Reading edits to a nanobody against a ParB N-terminal domain-containing protein

The target, from an uncultured Roseobacter species and possibly one domain of a larger protein: MQVDFMPLKEKFTIADVRIPLKRKKTLDPAKVEDIAYDILENGQTTPIRLRTEKGGGYILVEGYHRLEALRAIGENEVKGYLVHAQLH

The starting nanobody (VHH): EVQLAESGGGLVEPGGSLRLSCAASGRTRGIYIMGWGRQAPGKQRELVATITRSGNTNYVDSVKGRFTISRDNAKNTVYLQMNSLKPEDTAVYYCNAGRFISPVLNEESWGQGTQVTVSS

Here is the predicted structure of the unmutated complex.
């Protein structure tokens, strides 16, 4: 997958990020817990990956457990990259 | 067991300022949000301001532009700078903390409170 030039990291509102139903089925609560404690100790060190959605908003491409960990510890923003999924 | 110790309350004239502080101690690992609530006589406790570990803030509308919440994560301490105080701000102010246990369980703690009185 080739990514066009974008700002390296941006902040996004978590509520604006849609999670595909297939991805939601992969949620592992133990993984969320481990990541939540890591974020509380070290901050978010790995941005998630998103793409824009026709009609507005964003779709999660990668980093579901990081997103849910941030949500679980009361954060409303997430660091991420905008990517283009021009290649399937 | 999180213990929350508030300070900085007092008597102040309308238009005046106060700075509240709250230090958390005890089982502080996992604290992800801190904040302040207040309760005036004969009224229900209301949330005033919160701040997450990353610094995201929320305020009740009645204090926006007048109150500023901040925190020192290293000291597990939260502050409330209260400017342009009005008589309707008179209340006991309580420190509040949320501690992450798991994705489905959080612990909420409240302090003992500090009195703020805004009076001529």
């Amino acid at each position: 997958m080739q990514v066009d030039f974008m700002p390296l990291k941006e902040k996004f509102t978590i509520a604006d990020v849609r999670i595909p139903l297939k991805r939601k089925k992969t949620l592992d609560p133990a993984k969320v817990e481990d990541i939540a404690y890591d974020i509380l100790e070290n901050g978010q060190t790995t941005p998630i990956r998103l793409r824009t959605e026709k009609g507005g908003g964003y779709i999660l491409v990668e980093g579901y457990h990081r997103l849910e960990a941030l949500r679980a510890i009361g954060e409303n923003e997430v660091k991420g990259y905008l990517v283009h999924a021009q290649l399937h | 067991e999180v213990q929350l110790a508030e300070s900085g309350g007092g008597l102040v004239e309308p238009g005046g300022s106060l700075r509240l502080s709250c230090a958390a101690s005890g089982r502080t690992r996992g604290i992800y949000i801190m904040g302040w609530g207040r309760q005036a006589p004969g009224k229900q406790r209301e949330l005033v301001a919160t701040i997450t570990r990353s610094g995201n803030t929320n305020y009740v509308d009645s204090v926006k532009g007048r109150f500023t919440i901040s925190r020192d994560n290293a000291k597990n301490t939260v502050y409330l700078q209260m400017n342009s105080l009005k008589p309707e701000d008179t209340a006991v102010y309580y420190c509040n903390a949320g501690r992450f246990i798991s994705p489905v369980l959080n612990e909420e703690s409240w302090g003992q409170g500090t009195q703020v009185t805004v009076s001529s």

Numbering is sequential along each chain, not by an antibody scheme. The target site consists of helical residues Pro29, Val32, Glu33, Ala36, Tyr37, Ile39, Leu40, Glu41, Ala72 and Ile73, plus loop residues Gly74, Glu75 and Asn76. It offers a largely nonpolar surface along with acidic side chains, and all three of the binder's CDR loops reach it.

Every structure and every change in binding described here is computed, and none has been checked by experiment. Each candidate is made by editing the incumbent, the best binder so far, and is compared with it.

1. What does S54K in CDR2 do to the starting design? Prediction: binding is greatly reduced, and the starting design stays. Binder Ser54 hydrogen-bonds to target Glu75 through both backbone and side chain. Lysine might seem a natural partner for glutamate, but the variant has no reliable pose, so contacts cannot explain the loss.

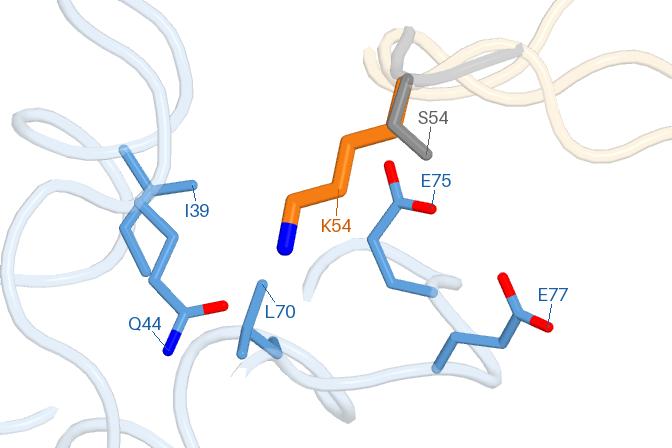
S54K overlaid on the earlier design's pose near target Gln44, Glu75 and Glu77, with the old side chain gray, the new one orange and target residues blue. These views use one predicted model apiece and draw its polar contacts as dashes; the description keeps to bonds found in a majority of the models.

2. How do G30Y in CDR1 and T52E and S54V in CDR2 fare together? Prediction: affinity is much lower, and the edits are dropped. Binder Gly30 grazes target Tyr37 and Leu40, while Thr52 and Ser54 hydrogen-bond to target Glu75. The variant cannot be placed with confidence. Glutamate at 52 may repel Glu75, though any of the three edits could be responsible.

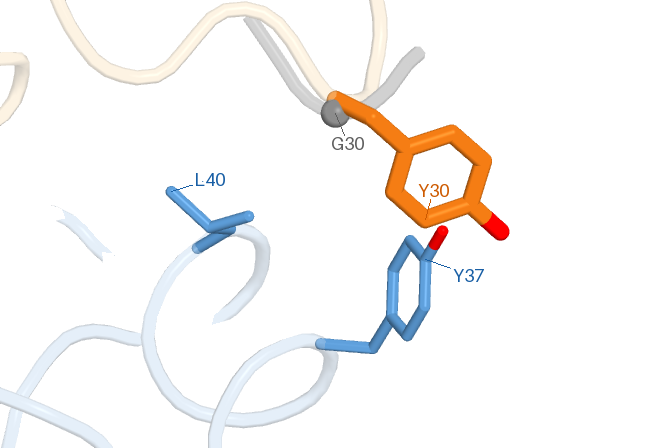
G30Y overlaid on the earlier pose, beside target Tyr37 and Leu40.

3. What follows from R53N in CDR2? Prediction: binding is improved, and this becomes the incumbent. Binder Arg53 packs against target Leu40 and hydrogen-bonds to its backbone. Asn53 keeps only the packing, while binder Tyr32 gains contact with Leu40. The shorter side chain may let neighbouring loops settle around that leucine, outweighing the lost bond.

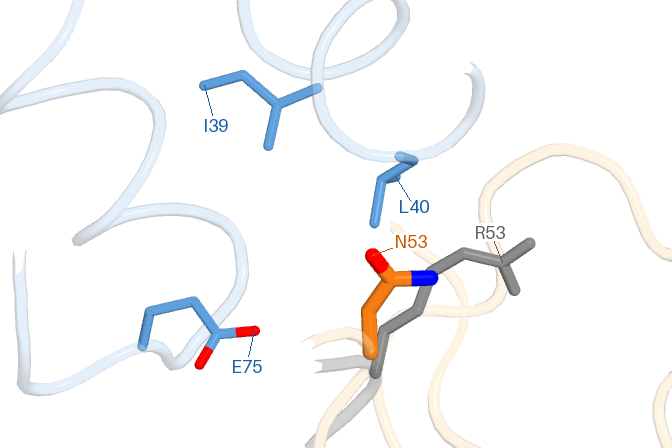
R53N with target Ile39, Leu40 and Glu75.

4. What is the effect of I101L in CDR3? Prediction: affinity decreases sharply, so Ile101 stays. Binder Ile101 hydrogen-bonds to target Tyr37 through its backbone, which leucine could equally supply. Yet no dependable pose emerges, and the contacts offer no reason why.

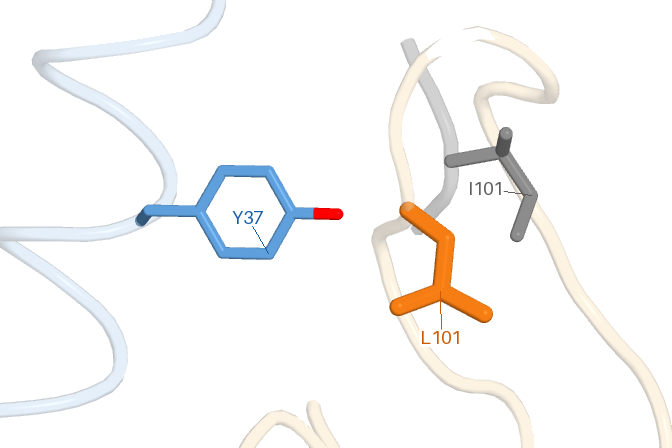
I101L next to target Tyr37.

5. What happens with G30P and Y32F in CDR1, plus S54G? Prediction: binding is much reduced, and the incumbent stands. Binder Tyr32 lies against target Leu40, Ile73 and Gly74, and Ser54 bonds to target Glu75. The edits remove two hydroxyls and replace a flexible glycine with rigid proline. With the variant's placement uncertain, their effects cannot be separated.

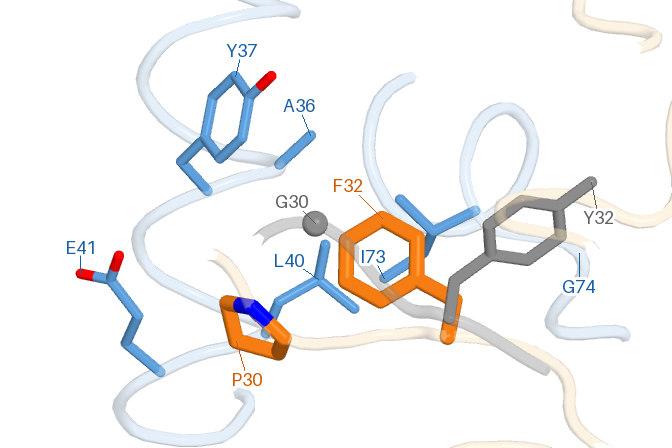
Y32F and G30P overlaid on the earlier pose, near target Tyr37, Leu40, Ile73 and Gly74.

6. How does R29Y in CDR1 perform with S54T and N56S in CDR2? Prediction: affinity is far lower, and nothing is kept. Binder Arg29 rests on target Tyr37 and forms a salt bridge with Glu41. Ser54 bonds to target Glu75, which Asn56 now only brushes. Tyrosine cannot form the salt bridge, a plausible cost, but there is no trustworthy pose to inspect.

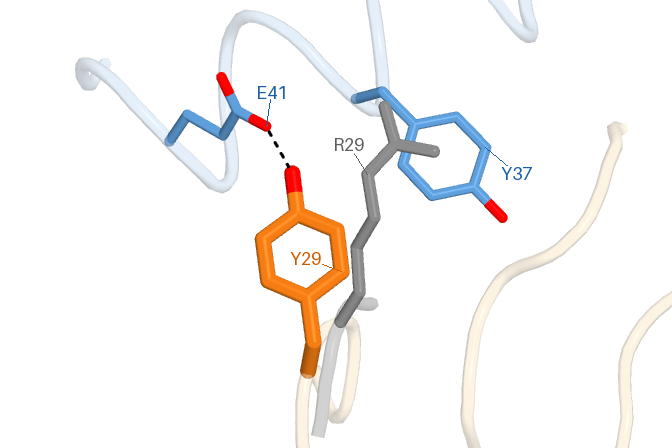
R29Y beside target Tyr37 and Glu41.

7. What comes of combining Y32A, T57A and I101L, one in each CDR? Prediction: affinity increases, and all three edits carry forward. Of Tyr32's target partners, binder Ala32 retains only Ile73. However, binder Ile33 now reaches target Gly74, and Asn53 hydrogen-bonds to the backbone of target Leu40 and, through its own backbone, to Glu75. Position 57 has no stable contact before or after, and Leu101 keeps the backbone bond to target Tyr37.

Removing the ring may allow a closer fit, though no edit is isolated. I101L alone was predicted to be very harmful, so its effect appears to depend on context.

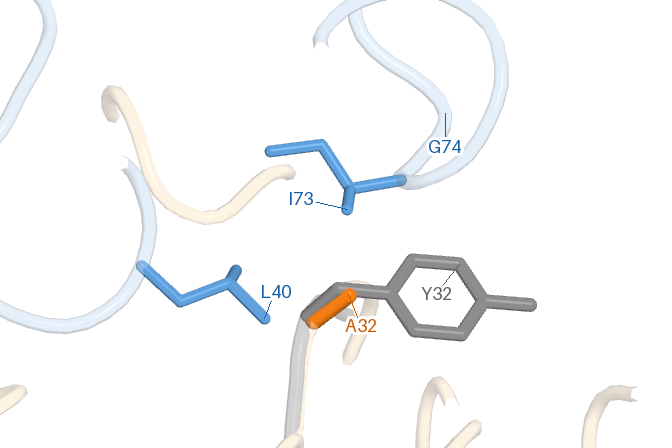
Y32A with target Leu40, Ile73 and Gly74.

8. What about N56G in CDR2 with G98K, S102R and N106F in CDR3? Prediction: binding is improved, making this the incumbent. Binder Phe106 packs against target Ile73, where Asn106 had no lasting contact. Gly56 gives up a faint touch on target Asn76, Lys98 makes no steady contact, and Arg102, like the serine, only skims target Glu33. Binder Ile33 loses target Gly74, and binder Pro103 loses target Pro29. The new hydrophobic contact may explain the gain, but added positive charge near an acidic site could also help.

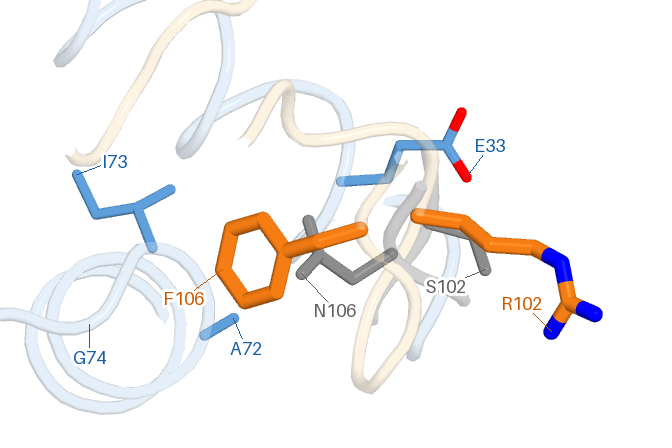
N106F and S102R with target Glu33, Ala72, Ile73 and Gly74.

9. Where do R29L, N53H, L101K and F106W lead? Prediction: affinity decreases steeply, and candidate 8 stays. Binder His53 and Trp106 preserve their predecessors' contacts. Leu29, however, loses target Tyr37 and the Glu41 salt bridge, Lys101 loses the backbone bond to Tyr37, and Pro103 leaves target Val32 and Glu33. The damage probably lies in this weakened hold on one helix.

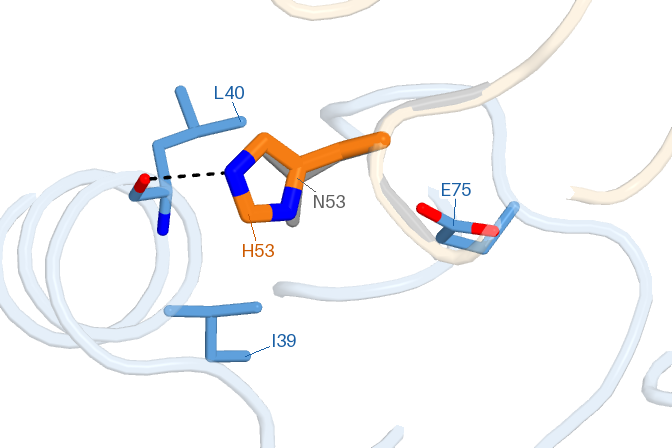
N53H with target Ile39, Leu40 and Glu75.

10. How do I31N, T52D and F100W, one per CDR, compare? Prediction: binding is greatly reduced, and the edits are discarded. Binder Ile31 only grazes target Leu40, but Phe100 nestles among target Glu33, Ala36, Tyr37, Leu40, Ala72 and Ile73. No convincing pose is found. Tryptophan may be too large there, or Asp52 may repel target Glu75, which Thr52 hydrogen-bonds.

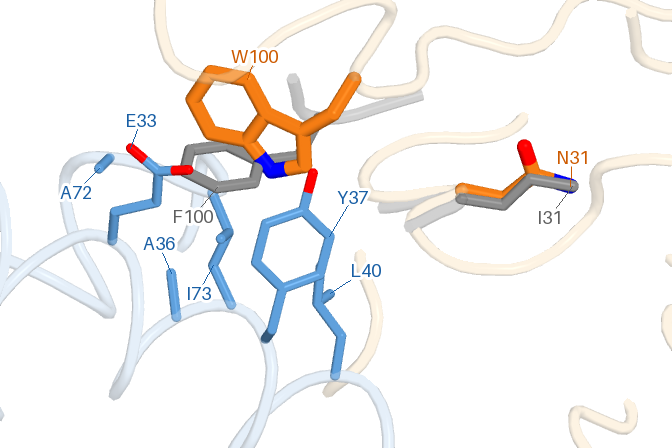
F100W and I31N overlaid on the earlier pose, among target Ala36, Tyr37, Leu40 and Ile73.

11. What do G30N, N53Q and F100H do together? Prediction: affinity is much lower, leaving the incumbent in place. Binder Gly30 has little contact, while Asn53 links target Leu40 and Glu75, and Phe100 fills a mostly nonpolar hollow. The more polar histidine may suit that hollow poorly, but the variant's binding mode is unresolved.

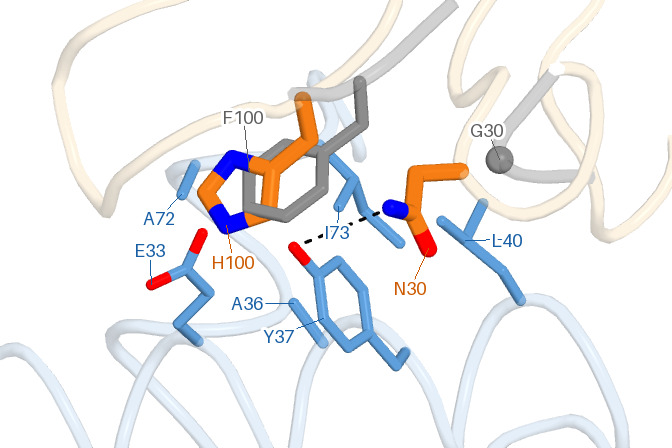
F100H and G30N near target Ala36, Tyr37, Leu40 and Ile73.

12. What results from T52D, S54A, F100W and L101D? Prediction: affinity decreases greatly, and none is retained. The edits affect two binder residues bonded to target Glu75 and two bonded to Tyr37, and again the complex has no reliable geometry. Two new carboxylates near an acidic surface may be unfavourable. Asp52 and Trp100 appeared together in candidate 10 too, so neither can be blamed alone.

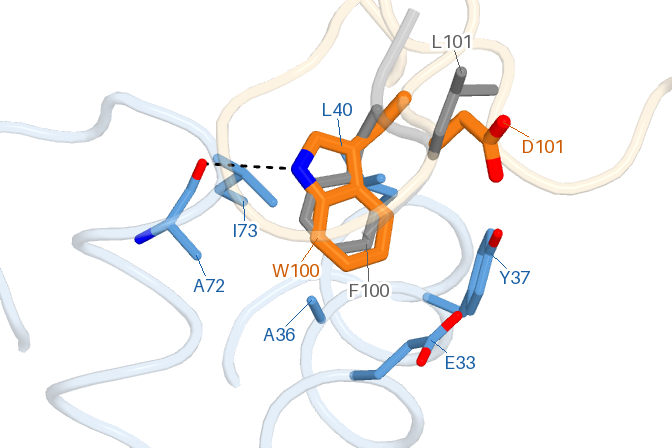
F100W and L101D near target Glu33, Ala36, Tyr37 and Ile73.

13. How does the binder respond to N53Y and S54G, with V104G in CDR3? Prediction: binding is essentially unchanged, so the incumbent stays. Binder Tyr53 reproduces Asn53's contacts with target Leu40 and Glu75. Gly54 loses the side-chain bond to Glu75 but keeps the backbone one, and position 104 has no steady contact either way. The serine hydroxyl appears dispensable in this setting.

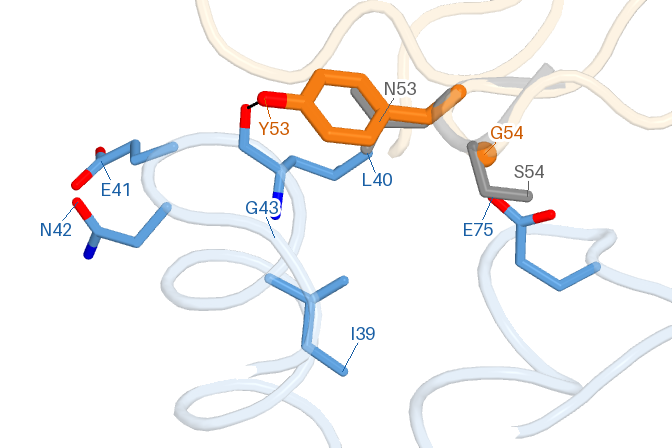
N53Y and S54G with target Ile39, Leu40, Glu41 and Glu75.

14. What is the outcome of R29G and F106W with N58L in CDR2? Prediction: binding is strongly reduced, and the set is dropped. Binder Gly29 loses target Tyr37 and Glu41, Leu58 loses a light touch on target Asn76, and Asn53 loses its bond to target Leu40. Trp106 still meets target Ile73. Removing Arg29 is a likely cause, although candidate 9 shared both that loss and F106W.

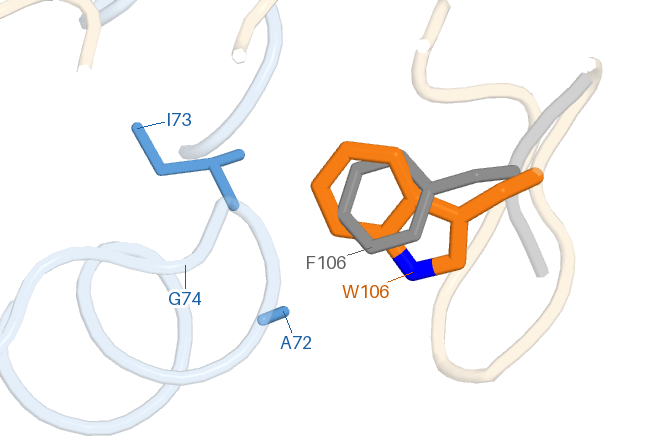
F106W with target Ala72, Ile73 and Gly74.

15. What happens under G30N, N53P, F100Y and L101E? Prediction: affinity is far lower, and the incumbent holds. Binder Asn30 gains packing on target Tyr37 and Leu40, Ile33 regains target Gly74, and Arg102 forms a salt bridge with target Glu33. But Pro53 only packs, without Asn53's hydrogen bonds, and Tyr100 and Glu101 both lose their backbone bonds to Tyr37. Binder Arg29 also releases Tyr37 and Glu41, and Ala32 leaves Leu40, which it touches in the incumbent. The gains apparently cannot replace so many polar anchors.

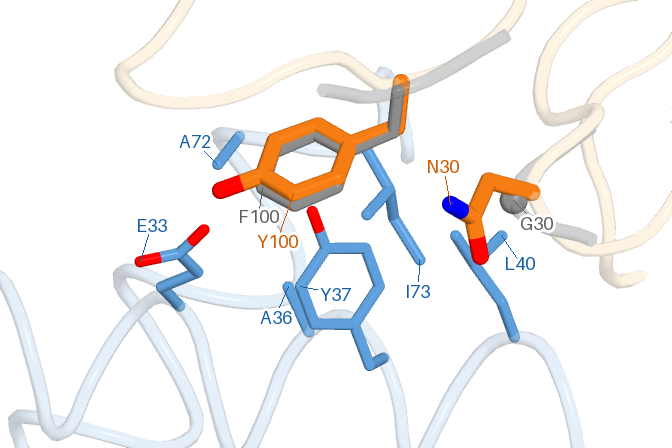
F100Y and G30N among target Glu33, Ala36, Tyr37, Leu40 and Ile73.

16. What do N53F, S54L and L101I change? Prediction: affinity is about the same, and the edits are not adopted. Binder Phe53 loses the hydrogen bond to target Leu40 but still packs there, and Leu54 trades a side-chain bond to target Glu75 for packing. All three positions keep their backbone bonds, 53 and 54 to Glu75 and 101 to target Tyr37. Those may matter more here than the exact side chains.

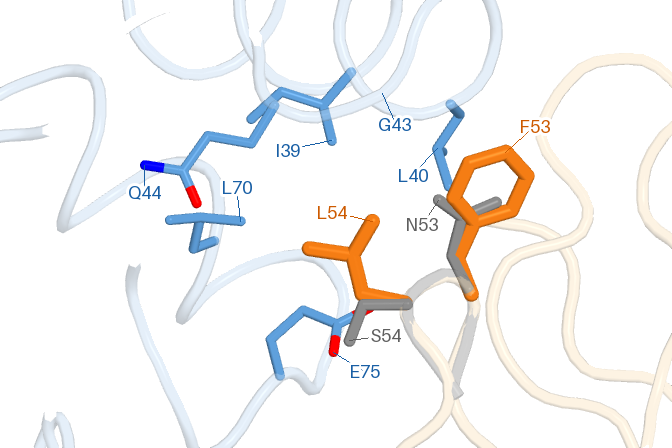
N53F and S54L with target Leu40, Gln44, Leu70 and Glu75.

17. How do A32G, S54T, P103Y and F106Y fare? Prediction: binding is greatly reduced, and the incumbent is kept. Binder Thr54 retains both bonds to target Glu75. Tyr103 reaches further than proline, touching target Leu27, Pro29, Val32 and Ala72 and hydrogen-bonding to Glu33 and Glu68. Meanwhile binder Gly32 barely meets target Leu40 and Ile73, Tyr106 loses Ile73, and Phe100 loses Leu40. New contacts at the edge seem not to offset looser central packing.

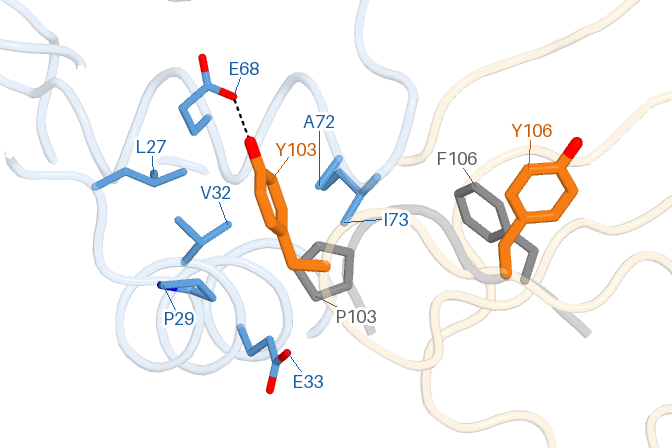
P103Y and F106Y with target Leu27, Pro29, Val32, Glu33, Glu68 and Ile73.

The best design overall is candidate 8, carrying Y32A, R53N, N56G, T57A, G98K, I101L, S102R and N106F. Its predicted binding is greatly improved over the start, and its modelled interface is confident.

Its sequence: EVQLAESGGGLVEPGGSLRLSCAASGRTRGIAIMGWGRQAPGKQRELVATITNSGGANYVDSVKGRFTISRDNAKNTVYLQMNSLKPEDTAVYYCNAKRFLRPVLFEESWGQGTQVTVSS

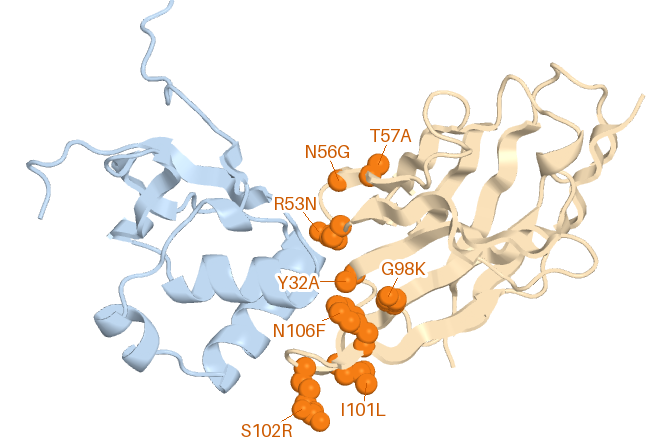
The final complex, with the target pale blue, the binder pale orange and side chains that differ from the start as orange spheres.

For this target, the predictions favor nonpolar packing around its Ala36, Tyr37, Leu40 and Ile73, flanked by polar anchors. On the binder, that means phenylalanine at 100, alanine at 32, phenylalanine at 106 against target Ile73, and proline at 103 against target Val32 and Glu33. Arginine at 29 pairs with target Glu41, and threonine at 52 hydrogen-bonds to target Glu75.

They also favor preserving backbone bonds from binder positions 100 and 101 to target Tyr37, and from 53 and 54 to target Glu75. In the final setting, 101 accepts leucine or isoleucine. Asparagine at 53 and serine at 54 serve well, though an aromatic residue at 53 paired with glycine or leucine at 54 gives similar predicted binding.

The predictions disfavor replacing binder Arg29, Gly30 or Phe100, placing an acid at 52 or a charge at 101, and lysine at 54. Of these, only the lysine was tested alone, so the other cautions are inferences from combined edits.